Designing a minibinder against a carboxymuconolactone decarboxylase-like protein

The target was a carboxymuconolactone decarboxylase-like domain-containing protein from Gammaproteobacteria.

Target sequence: MSTRLSQQSVYRLVPRLAKHLTALGNLAVDSTLDRTIVHLVNLRVSQINHCCFCQHMHSQEARDDGEHQVRLDVLPAWREAPCFSTQERAALAWAEALTLISQQPSISDDTYQNALTAFGEQGLIDLTAIIVQINSWNRISVGFQFSPDISI

Starting minibinder: NELIRELERAKRKLRNSKRQFRKFLHIMSNALREDDGDGDDDEEAIKEILELIKEYVEEFEEQEEEIEELEEEIAESQ

Here is the predicted structure of the unmutated complex.
Amino acid sequence: MSTRLSQQSVYRLVPRLAKHLTALGNLAVDSTLDRTIVHLVNLRVSQINHCCFCQHMHSQEARDDGEHQVRLDVLPAWREAPCFSTQERAALAWAEALTLISQQPSISDDTYQNALTAFGEQGLIDLTAIIVQINSWNRISVGFQFSPDISI
Amino acid sequence: NELIRELERAKRKLRNSKRQFRKFLHIMSNALREDDGDGDDDEEAIKEILELIKEYVEEFEEQEEEIEELEEEIAESQ
């Protein structure tokens, strides 16, 4: 049931919102984040936030860039899955912690240190910007009930 | 040397800015394709979108100028 403002209306009425949200993920000049990690984070955060529109988009973007469907299938259980690298695990843990901040009193030192070790100072800030960005897109898409263009 | 690293950093900044611009244009193109009414509401949106495009162009010009200055500096240091 989609009687709320459409995606087209939201961004037509406030185009600067789209400009600033798009820019969040590219703040750092020396960003070396692998596109694979960006796709995994975008999809995992979208799953946690129950954003159907964003899940459809980011799973397709990952596949378009060569990601294996089996990795996407087990992504919600990445802690148990043997197919994610140490760096990918550190990114996913950081993404989950930042997405769920209202549900926990703090973020553990281990989660922070693992991400810092994996990405360095600039990489961690870049990763954090990506996480803030996808959470912001998810809030808009879920709040206005954007519907993905899925045909089966 | 440090100037060469600085030049490569400036070039990455410009590439990132252009990528942001392409994403913005994609979103705006989609936003303007949905035609539920006519004219008047789109006119205000188009004016703001054009202003935002001018902001991107100004950013590109500033970044291109920085690149040119670094290229001149490198040429003079050799």

Nothing was tested at the bench: all structures and effects on binding are a model's predictions.

The first candidate carried p.Phe24Leu, p.Met28Ile and p.Glu55Val, and ranked far lower than the start. On the binder's first helix, Phe24 had rested against target Ala18 and Lys19, and Met28 against target Tyr11 and Pro15. On its second, Glu55 had formed salt bridges with target Arg16 and Lys19. The swaps removed a ring, a flexible side chain and a charge together, and the binder could not be placed reliably.

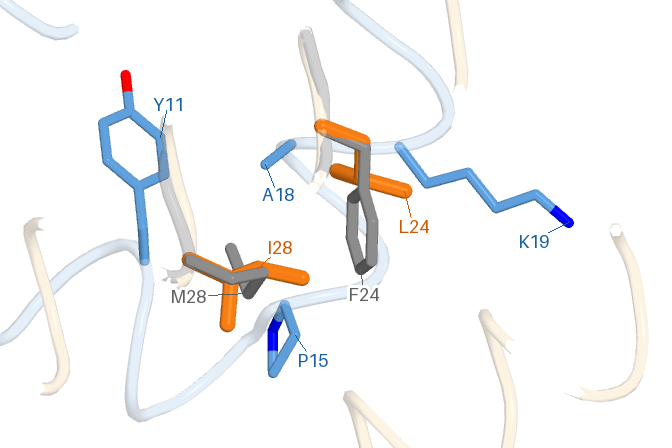
Swaps p.Phe24Leu and p.Met28Ile, overlaid on the earlier pose near target Tyr11, Pro15, Ala18 and Lys19, with old side chains gray, new ones orange and target residues blue. Each close-up shows one of several predicted models, with close polar atoms joined by dashes; some don't hold up in repeat predictions, and the text doesn't count them.

With p.Ile27Tyr and p.Glu34Ser, computed binding went down sharply. Binder Ile27 had nestled among target Tyr11, Ala18 and Trp137, while Glu34, in the binder's loop, had touched target Gln8. No dependable pose emerged, perhaps because tyrosine was too bulky for that hydrophobic site.

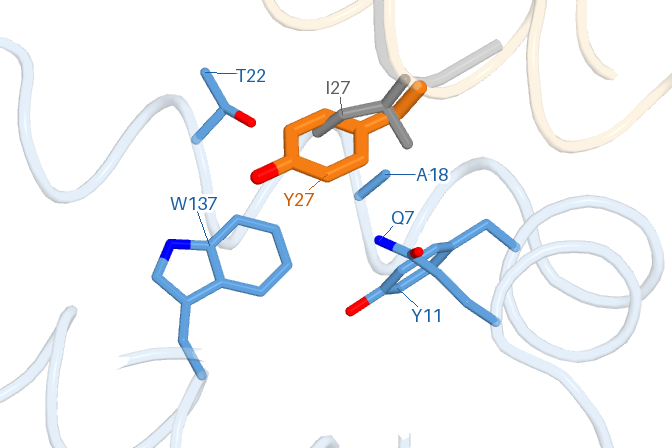
Swap p.Ile27Tyr with target Gln7, Tyr11, Ala18, Thr22 and Trp137.

Combining p.Arg9Asn, p.Arg19Lys and p.Phe24Gln also gave a far lower rank. Binder Arg9 had lain against target Val29 and paired with target Asp30, whereas binder Arg19 had no stable contact. The pose became uncertain, plausibly because asparagine lacked the charge and glutamine replaced a nonpolar ring with a polar group.

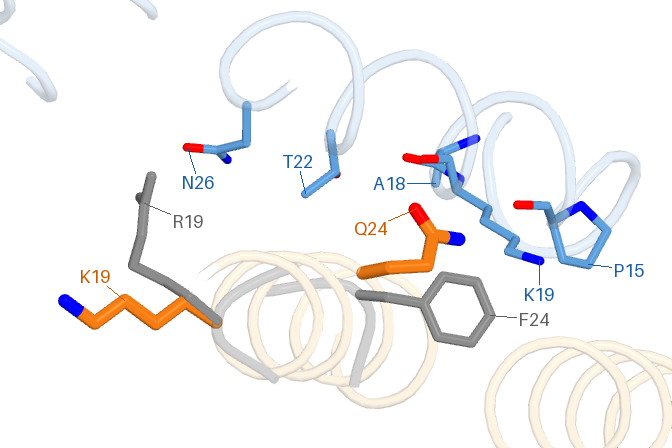
Swaps p.Phe24Gln and p.Arg19Lys, overlaid on the earlier pose near target Pro15, Ala18, Lys19, Thr22 and Asn26.

A candidate with p.Arg9Ala, p.Glu48Met and p.Ile49Phe ranked lower. Alanine could not keep the salt bridge to target Asp30, and the other swaps altered second-helix residues that had met target Pro15. Without a trustworthy pose, their effects could not be separated.

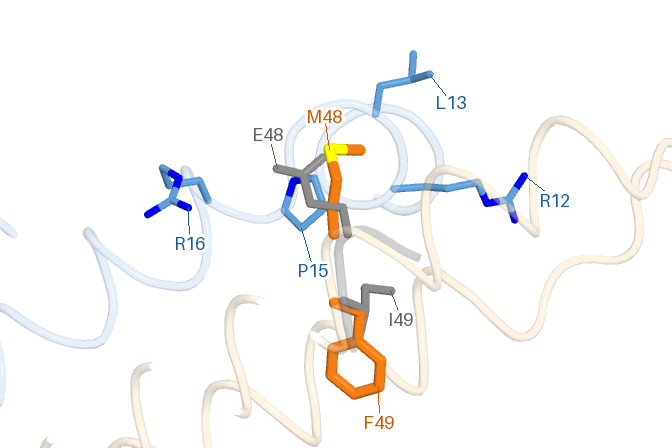
Swaps p.Glu48Met and p.Ile49Phe with target Arg12, Leu13, Pro15 and Arg16.

Next came p.Asp42Trp, p.Ala45Tyr and p.Glu48Met, and computed binding went down steeply. Binder Asp42 had paired with target Arg12, and binder Ala45 had sat against that same arginine. The model found no convincing placement. Large rings may have crowded a spot that suited an acid and a small neighbour.

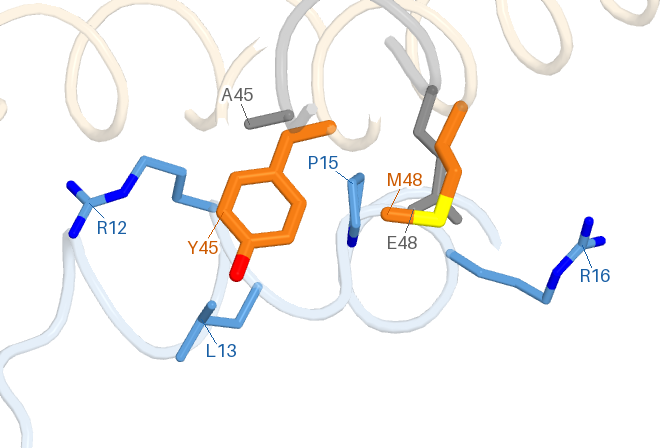
Swaps p.Glu48Met and p.Ala45Tyr with target Arg12, Leu13, Pro15 and Arg16.

The pair p.Lys13Arg and p.Gln20Ser ranked higher and became the working design. Binder Arg13 reached target Val29, where lysine had made no lasting contact. Binder Gln20 had leaned on target Ala23 and Asn26, but the shorter serine hydrogen-bonded to Asn26 and the backbone of target Thr22. Either change could have helped.

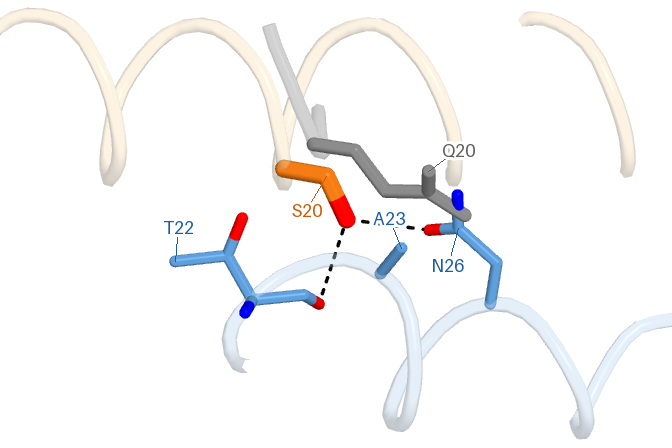
Swap p.Gln20Ser with target Thr22, Ala23 and Asn26.

Adding p.Glu8Arg, p.Arg12Gln and p.Leu52Ile sent computed binding up, and all three joined the working design. Binder position 8 had no steady partner before or after. Binder Gln12 merely touched target Val29, giving up arginine's hydrogen bond to that backbone and its salt bridge to target Asp30. Binder Ile52 met target Pro15, Arg16 and Lys19, just as leucine had. These contacts did not explain the gain.

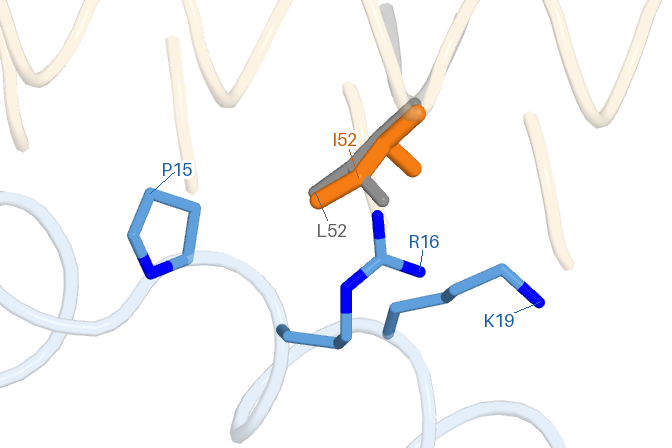
Swap p.Leu52Ile with target Pro15, Arg16 and Lys19.

The candidate bearing p.Ala31Glu, p.Asp42Glu and p.Glu48Arg ranked far below the working design. Binder Ala31 had fitted against target Gln8, Tyr11 and Arg12, but glutamate only grazed target Gln7, suggesting too little room for a long, charged side chain. Binder position 42 lost its faint contact with target Arg12. Binder Arg48 gained hydrogen bonds to the backbone of target Arg12 and Leu13, evidently without making up the deficit.

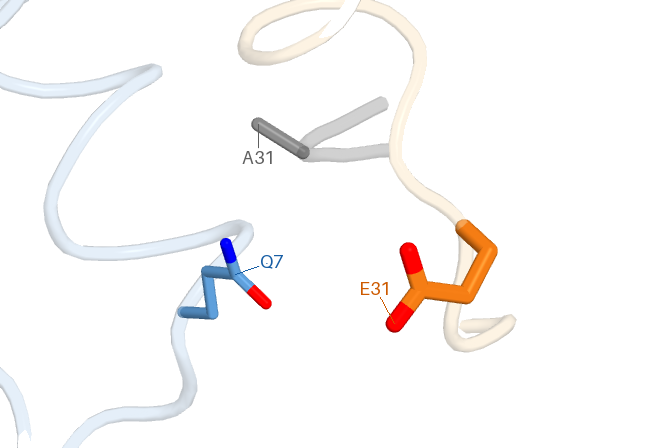
Swap p.Ala31Glu near target Gln7, with the old binder overlaid on the new pose.

Computed binding went down with p.Gln12Arg, p.Ser20Asp and p.Asn30Phe. The restored binder Arg12 touched target Val29 without recovering its salt bridge. Binder Asp20 kept the hydrogen bond to target Asn26, and binder Phe30 met target Gln7, where asparagine had brushed Gln8. Elsewhere, binder Arg9 left target Val29 and binder Asn16 lost a hydrogen bond to the backbone of target Leu27, hinting that the first helix had shifted.

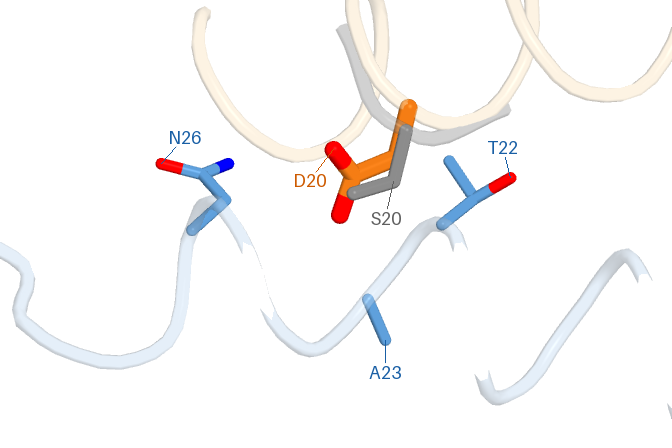
Swap p.Ser20Asp with target Thr22, Ala23 and Asn26.

Swaps p.Asn16Tyr and p.Ala31Pro produced a much lower rank. Binder Tyr16 traded the bond to target Leu27 for contact with target Val29, which binder Arg9 and Gln12 no longer reached. Binder Pro31 kept only a slight touch on target Gln8. Proline lacks the backbone hydrogen that a helix uses, so it may have distorted the end of this one.

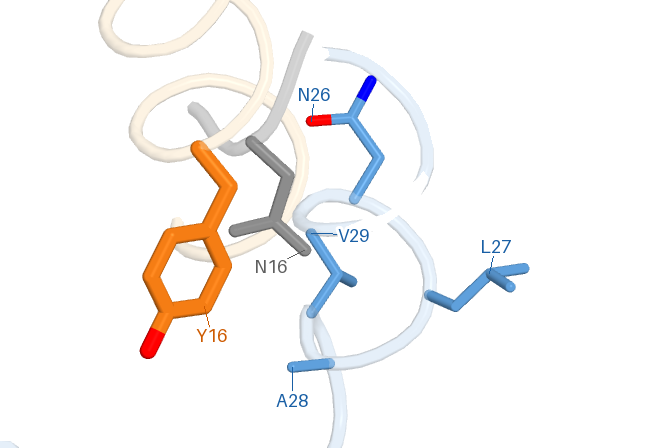
Swap p.Asn16Tyr with target Asn26, Leu27, Ala28 and Val29.

With p.Ser20Pro and p.Ile52Val, the candidate again ranked far lower. Binder Pro20 lay against target Thr22 and Asn26 but lost serine's hydrogen bond, and could have kinked the first helix. Binder Val52, a carbon shorter than isoleucine, still met target Arg16 and Lys19 but no longer reached Pro15.

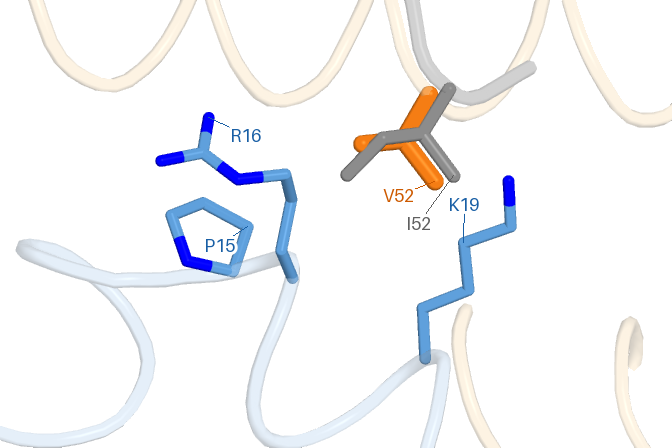
Swap p.Ile52Val with target Pro15, Arg16 and Lys19.

The set p.Arg13Ile, p.Phe24Leu and p.Asn30Ser took computed binding far down, leaving the pose unresolved. It removed the binder arginine that had reached target Val29, the ring beside target Ala18 and Lys19, and the asparagine near target Gln8. As in the first candidate, leucine may have covered too little surface, though other swaps again accompanied it.

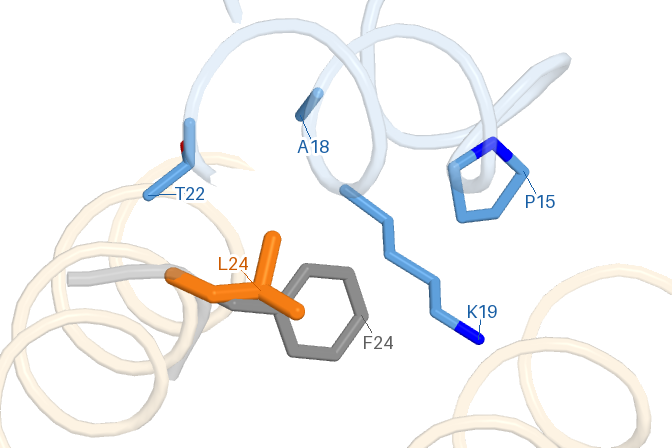
Swap p.Phe24Leu with target Pro15, Ala18, Lys19 and Thr22.

A candidate with p.Gln12Leu and p.Ile27Met ranked lower. Binder Leu12 let go of target Val29. Binder Met27 retained target Tyr11, Ala18 and Trp137, but nearby binder Ala31 lost Tyr11, and binder Arg9 and Asn16 also shed contacts. Compact, branched isoleucine may have seated the helix better than flexible methionine.

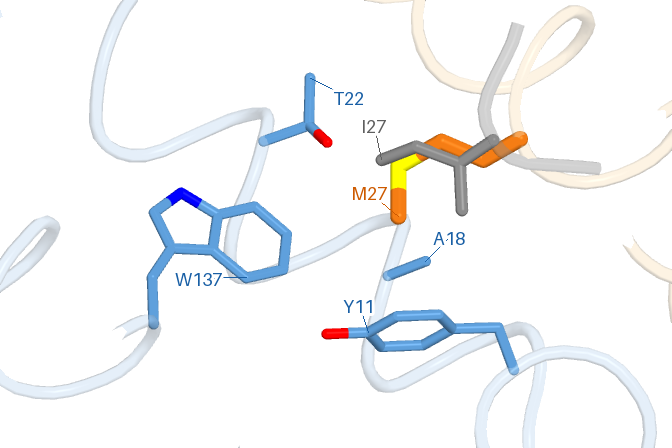
Swap p.Ile27Met with target Tyr11, Ala18, Thr22 and Trp137.

Computed binding went up with p.Ser20Asn and p.Phe24Trp, and both entered the working design. Binder Asn20 preserved the hydrogen bond to target Asn26. Binder Trp24 kept the contacts with target Ala18 and Lys19 and added a hydrogen bond to the backbone of target Pro15, using a ring NH that phenylalanine lacks. That bond was a plausible source of the gain, which came despite binder Asn16 losing its bond to target Leu27.

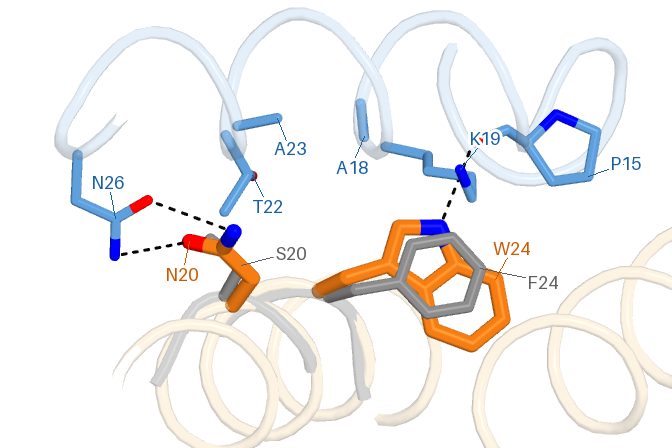
Swaps p.Phe24Trp and p.Ser20Asn with target Pro15, Ala18, Lys19, Thr22, Ala23 and Asn26.

The combination of p.Trp24Leu and p.Asp42Glu ranked much lower. Binder Leu24 still touched target Ala18 and Lys19 but could not bond to Pro15. Binder Glu42 lost aspartate's salt bridge to target Arg12 despite having the same charge, so side-chain length seemed to matter there.

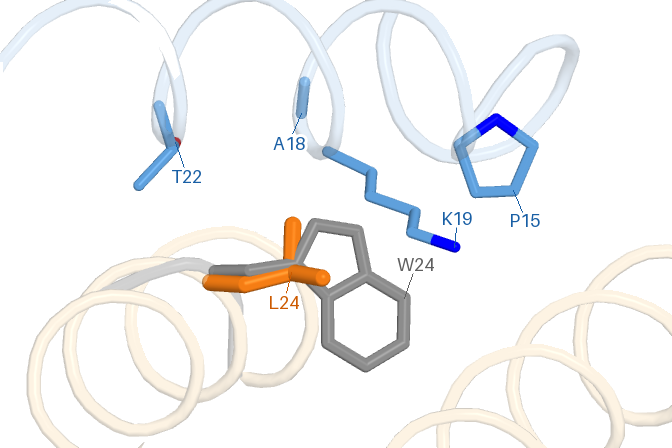
Swap p.Trp24Leu with target Pro15, Ala18, Lys19 and Thr22.

Under p.Trp24Phe and p.Glu73Ala, computed binding went down. Binder Phe24 lay against target Pro15, Ala18 and Lys19 without the backbone hydrogen bond. Binder position 73 had no steady contact in either form, making this the clearest hint that tryptophan itself was useful. Binder Glu55 regained its salt bridge to target Lys19, as it had in several other lower-ranked candidates.

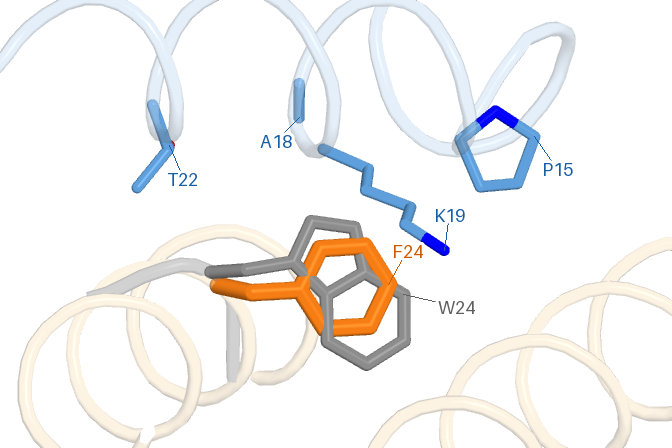
Swap p.Trp24Phe with target Pro15, Ala18, Lys19 and Thr22.

Introducing p.Ala31Arg and p.Ile52Tyr gave a far lower rank and no reliable pose. Both enlarged binder residues that already met the target, Ala31 at Gln8, Tyr11 and Arg12, and Ile52 at Pro15, Arg16 and Lys19. Crowding was a likely cause, and the new arginine may also have been repelled by target Arg12.

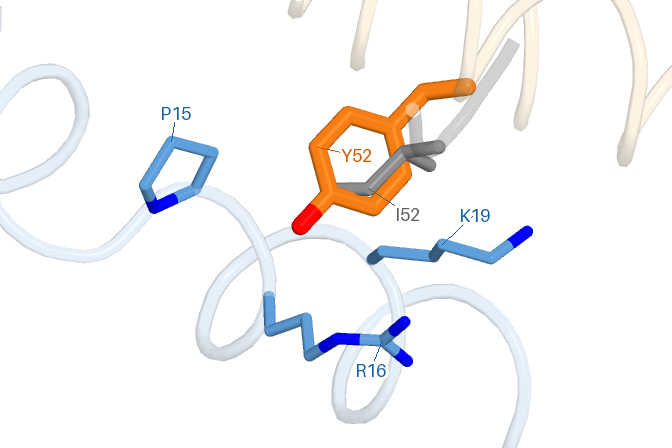
Swap p.Ile52Tyr with target Pro15, Arg16 and Lys19.

The candidate with p.Arg9Phe and p.Glu55Gln ranked lower. Binder Phe9 kept target Val29 but lost the salt bridge to target Asp30, while binder Gln55 turned a salt bridge with target Arg16 into a hydrogen bond. Both partners were charged, so neutral replacements probably suited them less well.

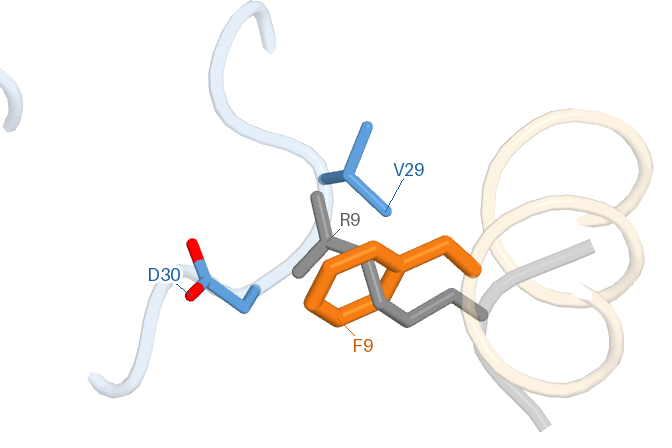
Swap p.Arg9Phe with target Val29 and Asp30.

The best design overall was therefore the fourteenth candidate, carrying p.Glu8Arg, p.Arg12Gln, p.Lys13Arg, p.Gln20Asn, p.Phe24Trp and p.Leu52Ile relative to the start. It ranked far higher than the start, with a confidently predicted interface.

Final minibinder: NELIRELRRAKQRLRNSKRNFRKWLHIMSNALREDDGDGDDDEEAIKEILEIIKEYVEEFEEQEEEIEELEEEIAESQ

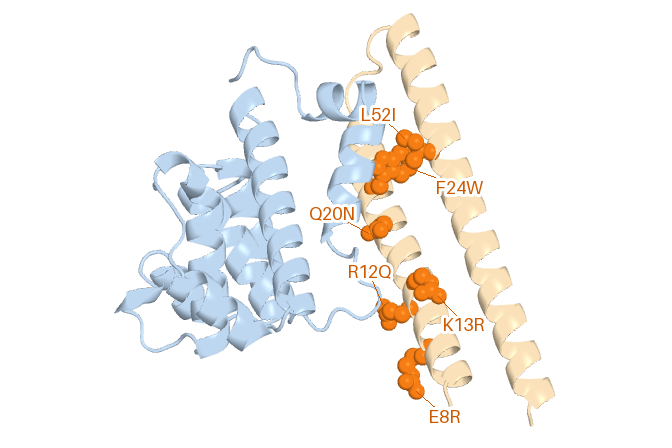
The whole final complex, with the target pale blue, the binder pale orange and side chains that differ from the start as orange spheres.

The predictions favored a closely fitted, largely nonpolar core against target Tyr11, Pro15, Ala18, Lys19 and Trp137. On the binder, this meant tryptophan at 24 for both surface coverage and a backbone hydrogen bond, isoleucine at 27, methionine at 28, a small alanine at 31, and medium aliphatic side chains such as isoleucine at 49 and 52.

Around that core, they favored complementary polar groups: binder Arg9 for target Asp30, binder Asp42 for target Arg12, binder Glu48 and Glu55 for target Arg16, and a small neutral residue such as asparagine at binder position 20 for target Asn26. Binder Gln12 and Arg13 added contact with target Val29.

Since every candidate combined swaps, these preferences remained inferences. The predictions argued against first-helix prolines, a nonaromatic residue at binder position 24, bulky replacements at 27, 31, 45 or 52, trimming 52 to valine, lengthening the acid at 42, and removing the charges at 9 and 55.